# Fitting a helical minibinder to a YlxP-like protein

The target is a YlxP-like protein from Clostridiaceae: MKILVMEITMRVSFVNSLKEKRMILRSIRDKLKNKFNISIAETGDNDNHKSIVLGLCSVSSDKNVLENTSEKIISFIEENLDGEIIDIYSEIEHY

The starting design is a 90-residue minibinder: SMQLEMSVVLAGIKRQIPELQEMIKTASGEDLEEAKRLIEEHKVAKEQLEKVLAAMDAGESDDPEADEEVLDAAVASLALASMLLKKHNQ

In silico complex, binder last:
Amino acid sequence: MKILVMEITMRVSFVNSLKEKRMILRSIRDKLKNKFNISIAETGDNDNHKSIVLGLCSVSSDKNVLENTSEKIISFIEENLDGEIIDIYSEIEHY
Amino acid sequence: SMQLEMSVVLAGIKRQIPELQEMIKTASGEDLEEAKRLIEEHKVAKEQLEKVLAAMDAGESDDPEADEEVLDAAVASLALASMLLKKHNQ
Repeated sequence: MKILVMEITMRVSFVNSLKEKRMILRSIRDKLKNKFNISIAETGDNDNHKSIVLGLCSVSSDKNVLENTSEKIISFIEENLDGEIIDIYSEIEHY
Repeated sequence: SMQLEMSVVLAGIKRQIPELQEMIKTASGEDLEEAKRLIEEHKVAKEQLEKVLAAMDAGESDDPEADEEVLDAAVASLALASMLLKKHNQ
């Protein structure tokens, strides 16, 4: 089995409070979970309302499926996030 | 299936614990403190995943939202450690 591990850093500079950040984070997280078969959680910048950092993983026996999934996740975020992606960490590990 | 995902994440958590323990020997500053924190989080995540997987194997798991929360926390810990280990080994 193989695991895709991603960490995506997003800037939401229009957000003025942690409450607004949580609403944006919950929205993009729920959309990602509904669209993709992934496990996802916020992994950093919890006290910074201008940024969201999401960690996610996906499991498959097929590396090409995981590579396709990572590309689709990035495109989906770009199309559905009211904000910008500023950093992407992505690795496929064999287990 | 959630059970398969938990098994793969558990294997990752177990592999990373000794890698983080080795990193501590050479790391300093914030990276050292983060590695120490992640070792403890990994130990908690490992125990929680093992408990849920055992319940699933016994046919006794009946709260998928609670199980998903265990998986989500473990994923967060796994992702942070993957990043930290990659940074340290560069």

The site lies mostly on the target's strands. It mixes nonpolar residues such as V5, C57 and V59 with small polar ones such as S39 and T43, the aromatic Y89, and the acidic E7, D87 and E91.

All structures and binding effects here are computed predictions, not experimental measurements. Each trial makes one substitution in the working design, the best so far, and is compared with it.

## Helices 1 and 3

What happens with M83Q, on binder helix 3? The starting design has no reliable placement on the target, so its contacts are unknown, here and elsewhere. Predicted affinity falls. The variant cannot be placed either, leaving the cost of the polar glutamine unexplained.

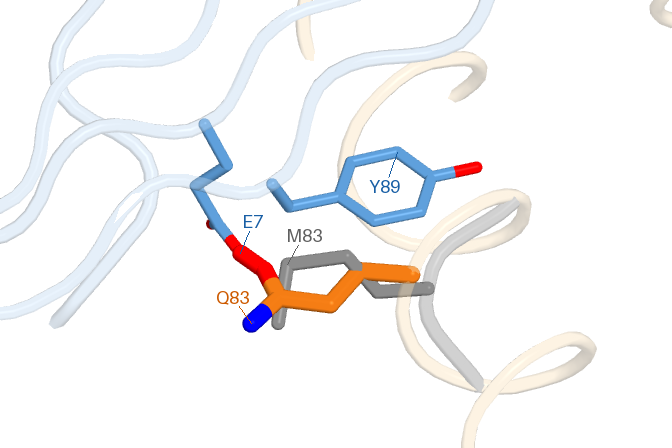
M83Q with target E7 and Y89, showing the old side chain in gray, the new one in orange and target residues in blue. Here and below, any dashes link polar atoms that lie close in one sampled model; the text goes by what most predictions agree on, which may be fewer bonds.

How does L71N fare, exchanging a helix 3 leucine for a small amide? It is a poorer predicted binder, again without a dependable pose. Asparagine suits helices less well than leucine, which may contribute.

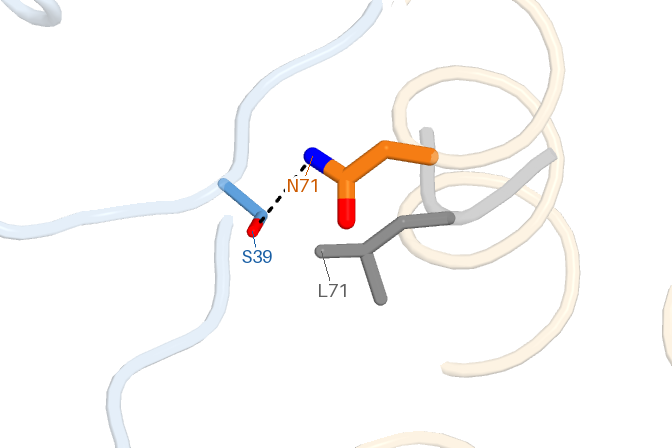
L71N beside target S39.

What about E5Y, which turns an acid on binder helix 1 into an aromatic? Predicted affinity is about the same, and the substitution is not kept. The model does now settle on a pose: tyrosine lies against target S39, C57, S58 and V59 and hydrogen bonds to the backbone of the first three. These contacts do not explain the lack of gain.

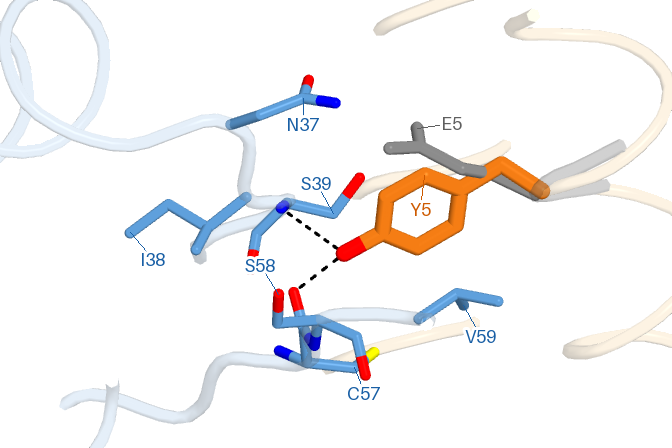
E5Y with target S39, C57, S58 and V59.

Does G12R, putting a long cation in place of a helix 1 glycine, change the picture? It is expected to reduce affinity. Neither version docks convincingly, so no contact can be blamed.

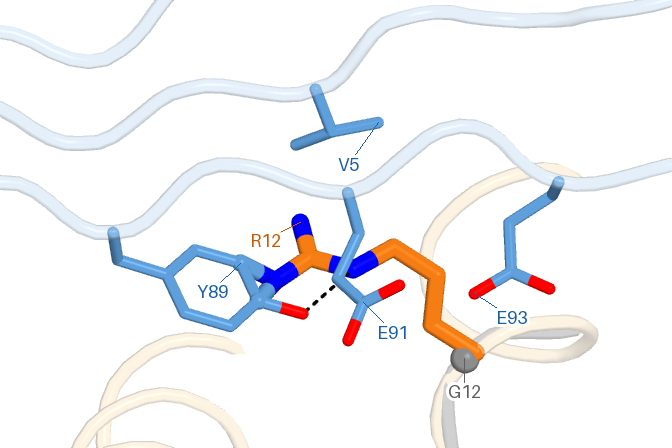
G12R with target V5, Y89, E91 and E93, the old binder overlaid on the new pose.

And V8D, which swaps a nonpolar helix 1 residue for an acid? This variant is predicted to bind more weakly. Its placement is uncertain too, though aspartate would be costly to bury if this position faces nonpolar surface.

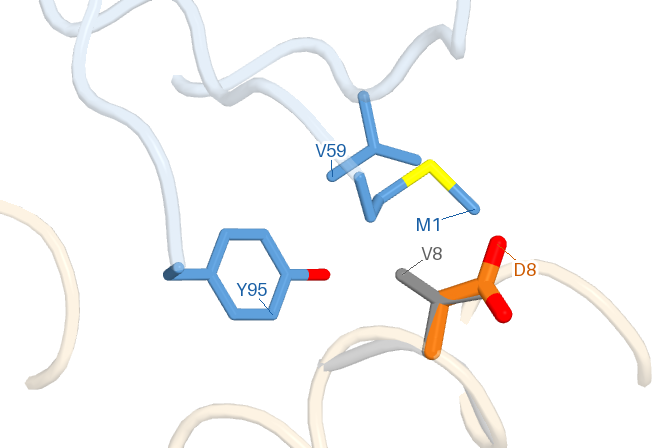
V8D with target M1, V59 and Y95, the old binder overlaid on the new pose.

What does E5M do, replacing the binder's glutamate with a flexible, uncharged chain? Predicted affinity rises, and E5M enters the working design. The methionine rests against target I38, S39, C57, S58 and V59, and probably molds to this uncharged patch better than glutamate or a rigid tyrosine ring.

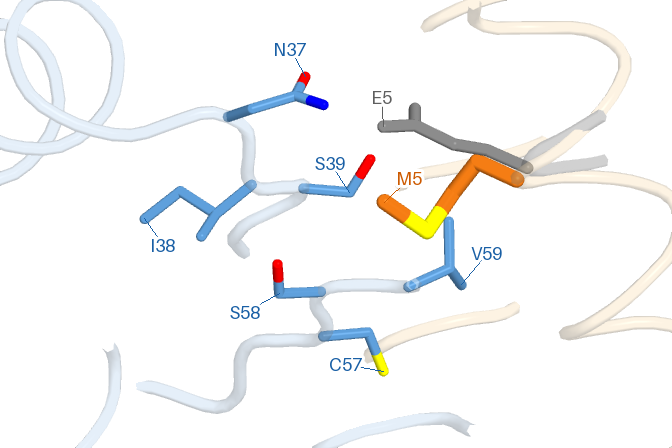
E5M with target I38, S39, C57, S58 and V59.

## Around target Y89 and T43

On helix 3, binder S82 touches target Y89 and hydrogen bonds to it through its own backbone, so what follows from S82I? The substitution is predicted to impair binding. Isoleucine contacts target V5 and Y89, but the hydrogen bond is gone, perhaps because the bulkier residue shifts the helix.

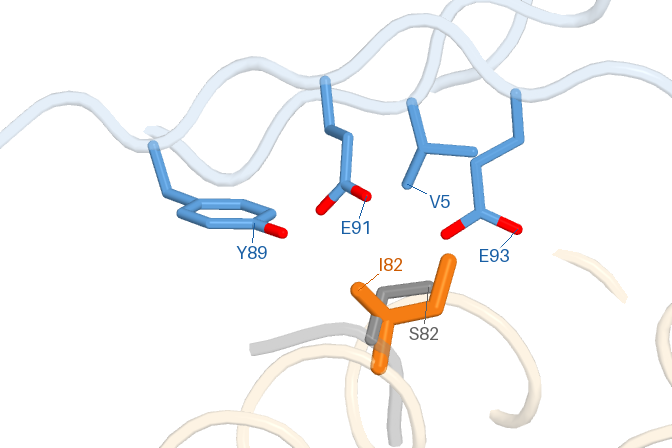
S82I with target V5 and Y89.

Binder L80, on the same helix, leans on target T43; how does L80R compare? It is a better predicted binder and is carried forward. Arginine forms a salt bridge with target E7 and a hydrogen bond with T43, suggesting that this polar spot prefers a partner able to bond with it.

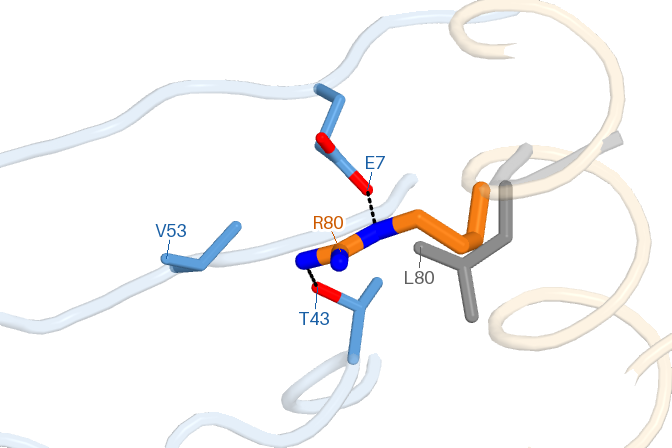
L80R with target E7 and T43.

## Along helix 1

What comes of M5V, where the binder's methionine covers target S39, C57, S58 and V59? Predicted affinity falls sharply, and the complex no longer has a trustworthy pose. Short, branched valine probably cannot reach across the patch.

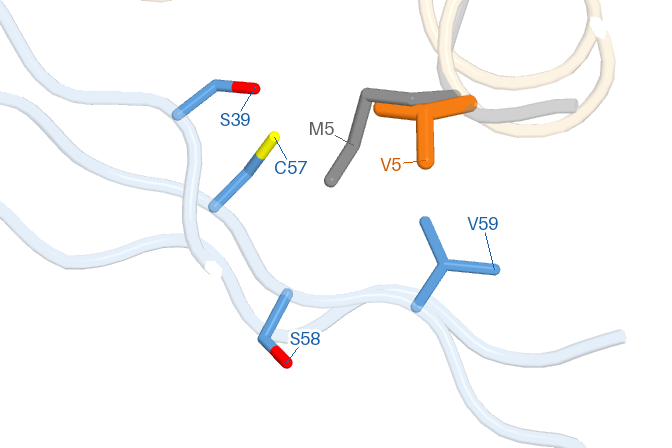
M5V with target S39, C57, S58 and V59.

Binder R15 lies against target Y95; what is the effect of R15M? The variant is predicted to bind much more weakly. Methionine still touches Y95, so the contacts offer no clear reason. Losing a positive charge near the target's acidic residues is one possibility.

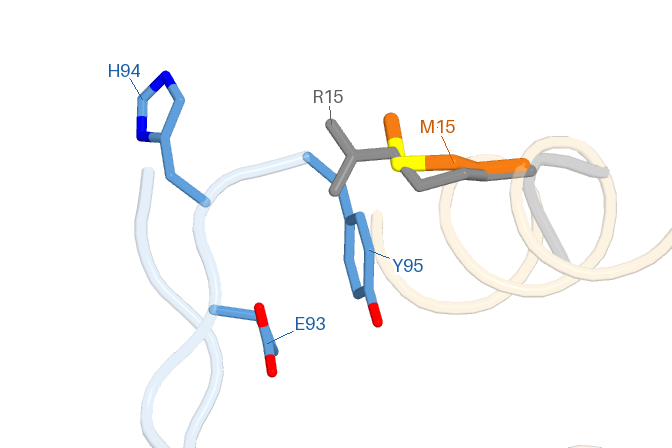
R15M with target E93, H94 and Y95.

## Helix 3 across the strands

How does S82R play out, at the binder serine that sits against target Y89? It is a far poorer predicted binder. Yet arginine touches target V5, Y89 and E93, hydrogen bonds to Y89 and forms salt bridges with E91 and E93, while binder R15 also gains a bridge to E93. As with isoleucine, the extra bulk may disturb the seating of the helix, whatever contacts it adds.

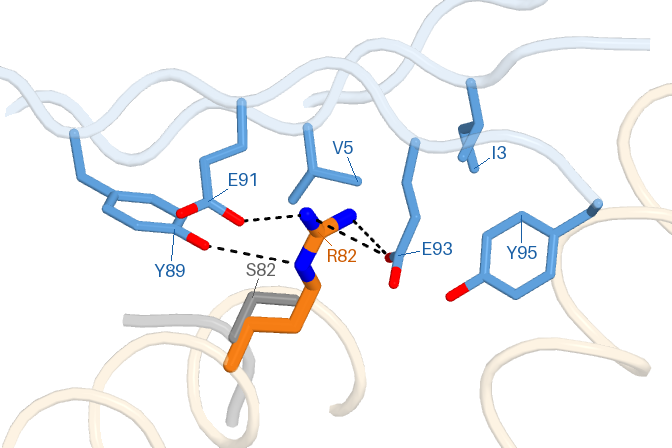
S82R with target V5, Y89, E91 and E93.

Next door, binder M83 contacts target E7 and Y89, so what does M83R bring? It is expected to enhance affinity, and it joins the working design. Arginine preserves both contacts and adds salt bridges to target E7 and D87. Charge pairing is the likely benefit, one that the neutral glutamine tried in the starting design could not offer.

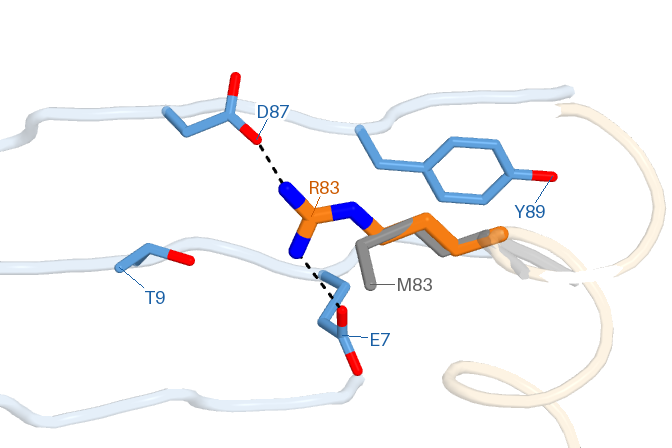
M83R with target E7, D87 and Y89.

Binder L78 only grazes target I3, V5 and Y95; does L78V matter? Predicted affinity drops. Valine retains just a faint contact with target V5. The leucine's light contacts may count for something, or it may simply support the helix better.

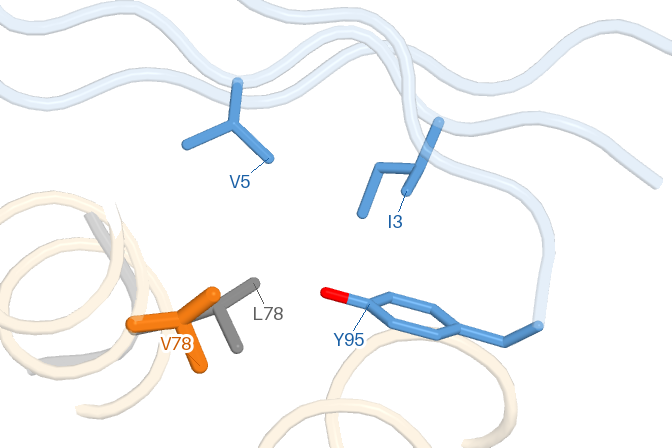
L78V with target I3, V5 and Y95.

Binder A79 just brushes target V5, M6, E7, G55 and Y89; does A79V matter? The variant is predicted to bind far more tightly and becomes the working design. Valine nestles against target V5, E7, T43 and G55, while binder R80 picks up packing against T43 and binder A76 loses it. Target G55 has no side chain, so it plausibly leaves a hollow that valine fills better than alanine.

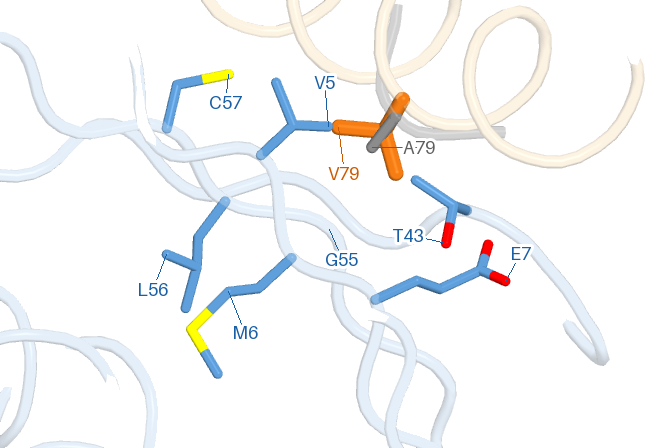
A79V with target V5, E7, T43 and G55.

With binder V79 set against target V5, E7, T43 and G55, what does V79M do? It is expected to reduce affinity greatly. No reliable pose remains, and methionine may be too long for the space.

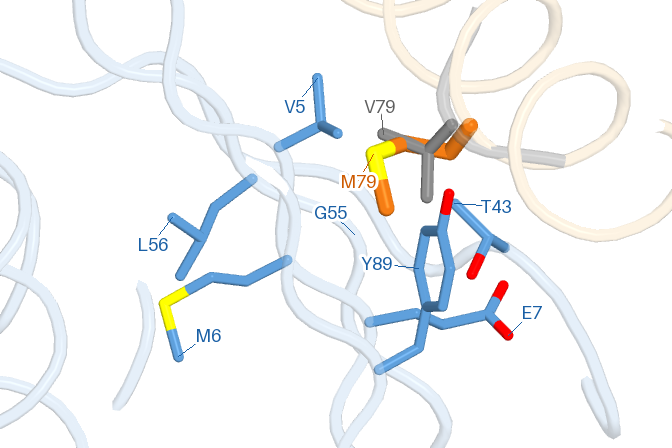
V79M with target V5, E7, T43 and G55.

What about V79N, which offers the same target residues an amide of roughly valine's size? It is predicted to impair binding severely, so valine stays. The placement is again uncertain, but burying a polar group without suitable hydrogen bond partners is a plausible cost.

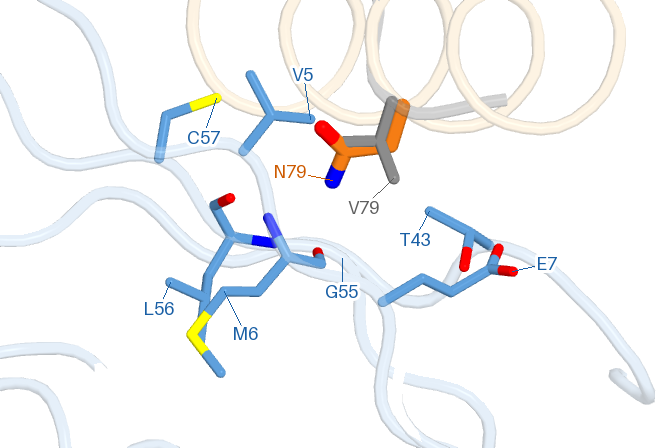
V79N with target V5, E7, T43 and G55, the variant overlaid on the earlier design's pose.

## The whole interface

The best design carries E5M/A79V/L80R/M83R. It is a far better predicted binder than the start, and its interface is modelled with confidence.

Its sequence is: SMQLMMSVVLAGIKRQIPELQEMIKTASGEDLEEAKRLIEEHKVAKEQLEKVLAAMDAGESDDPEADEEVLDAAVASLVRASRLLKKHNQ

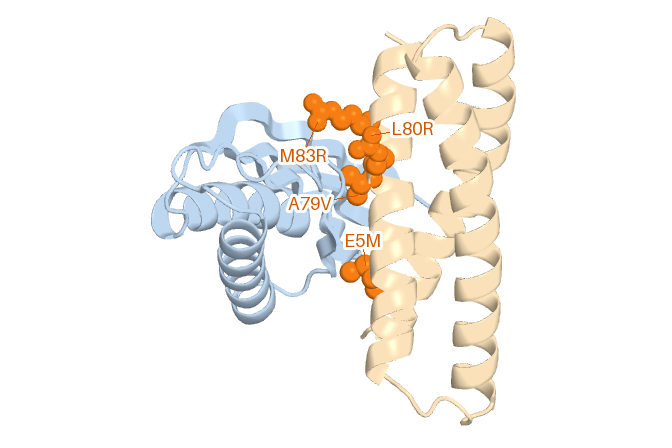
The final complex, with the target in pale blue, the binder in pale orange and side chains that differ from the start as orange spheres.

On binder helix 1, the predictions favor a long, flexible, nonpolar side chain at position 5, spanning target I38, S39 and C57 to V59. Binder L4 and V8 extend that nonpolar contact over target M1 and V59. Position 15 does better as arginine than as methionine; in the final model it meets target Y95 and hydrogen bonds to the backbone of H94.

On binder helix 3, they favor a compact hydrophobic residue at position 79, where valine beats alanine, methionine and asparagine by a wide margin. They also prefer leucine at 71 and 78, a small serine at 82, and arginine at 80 and 83. In the final model R83 pairs with target E7 and D87, while R80 rests on target T43 without its earlier salt bridge. Three untested binder residues complete the interface: V75 against target L56 and C57, E68 paired with target K33, and K86 paired with target E91.

The predictions argue against shortening binder positions 5 or 78, putting an acid at 8, placing amides at 71, 79 or 83, or enlarging 82. Positive charge is favored only in particular places: arginine is expected to improve binding at 80 and 83, but to weaken it at 12 and 82.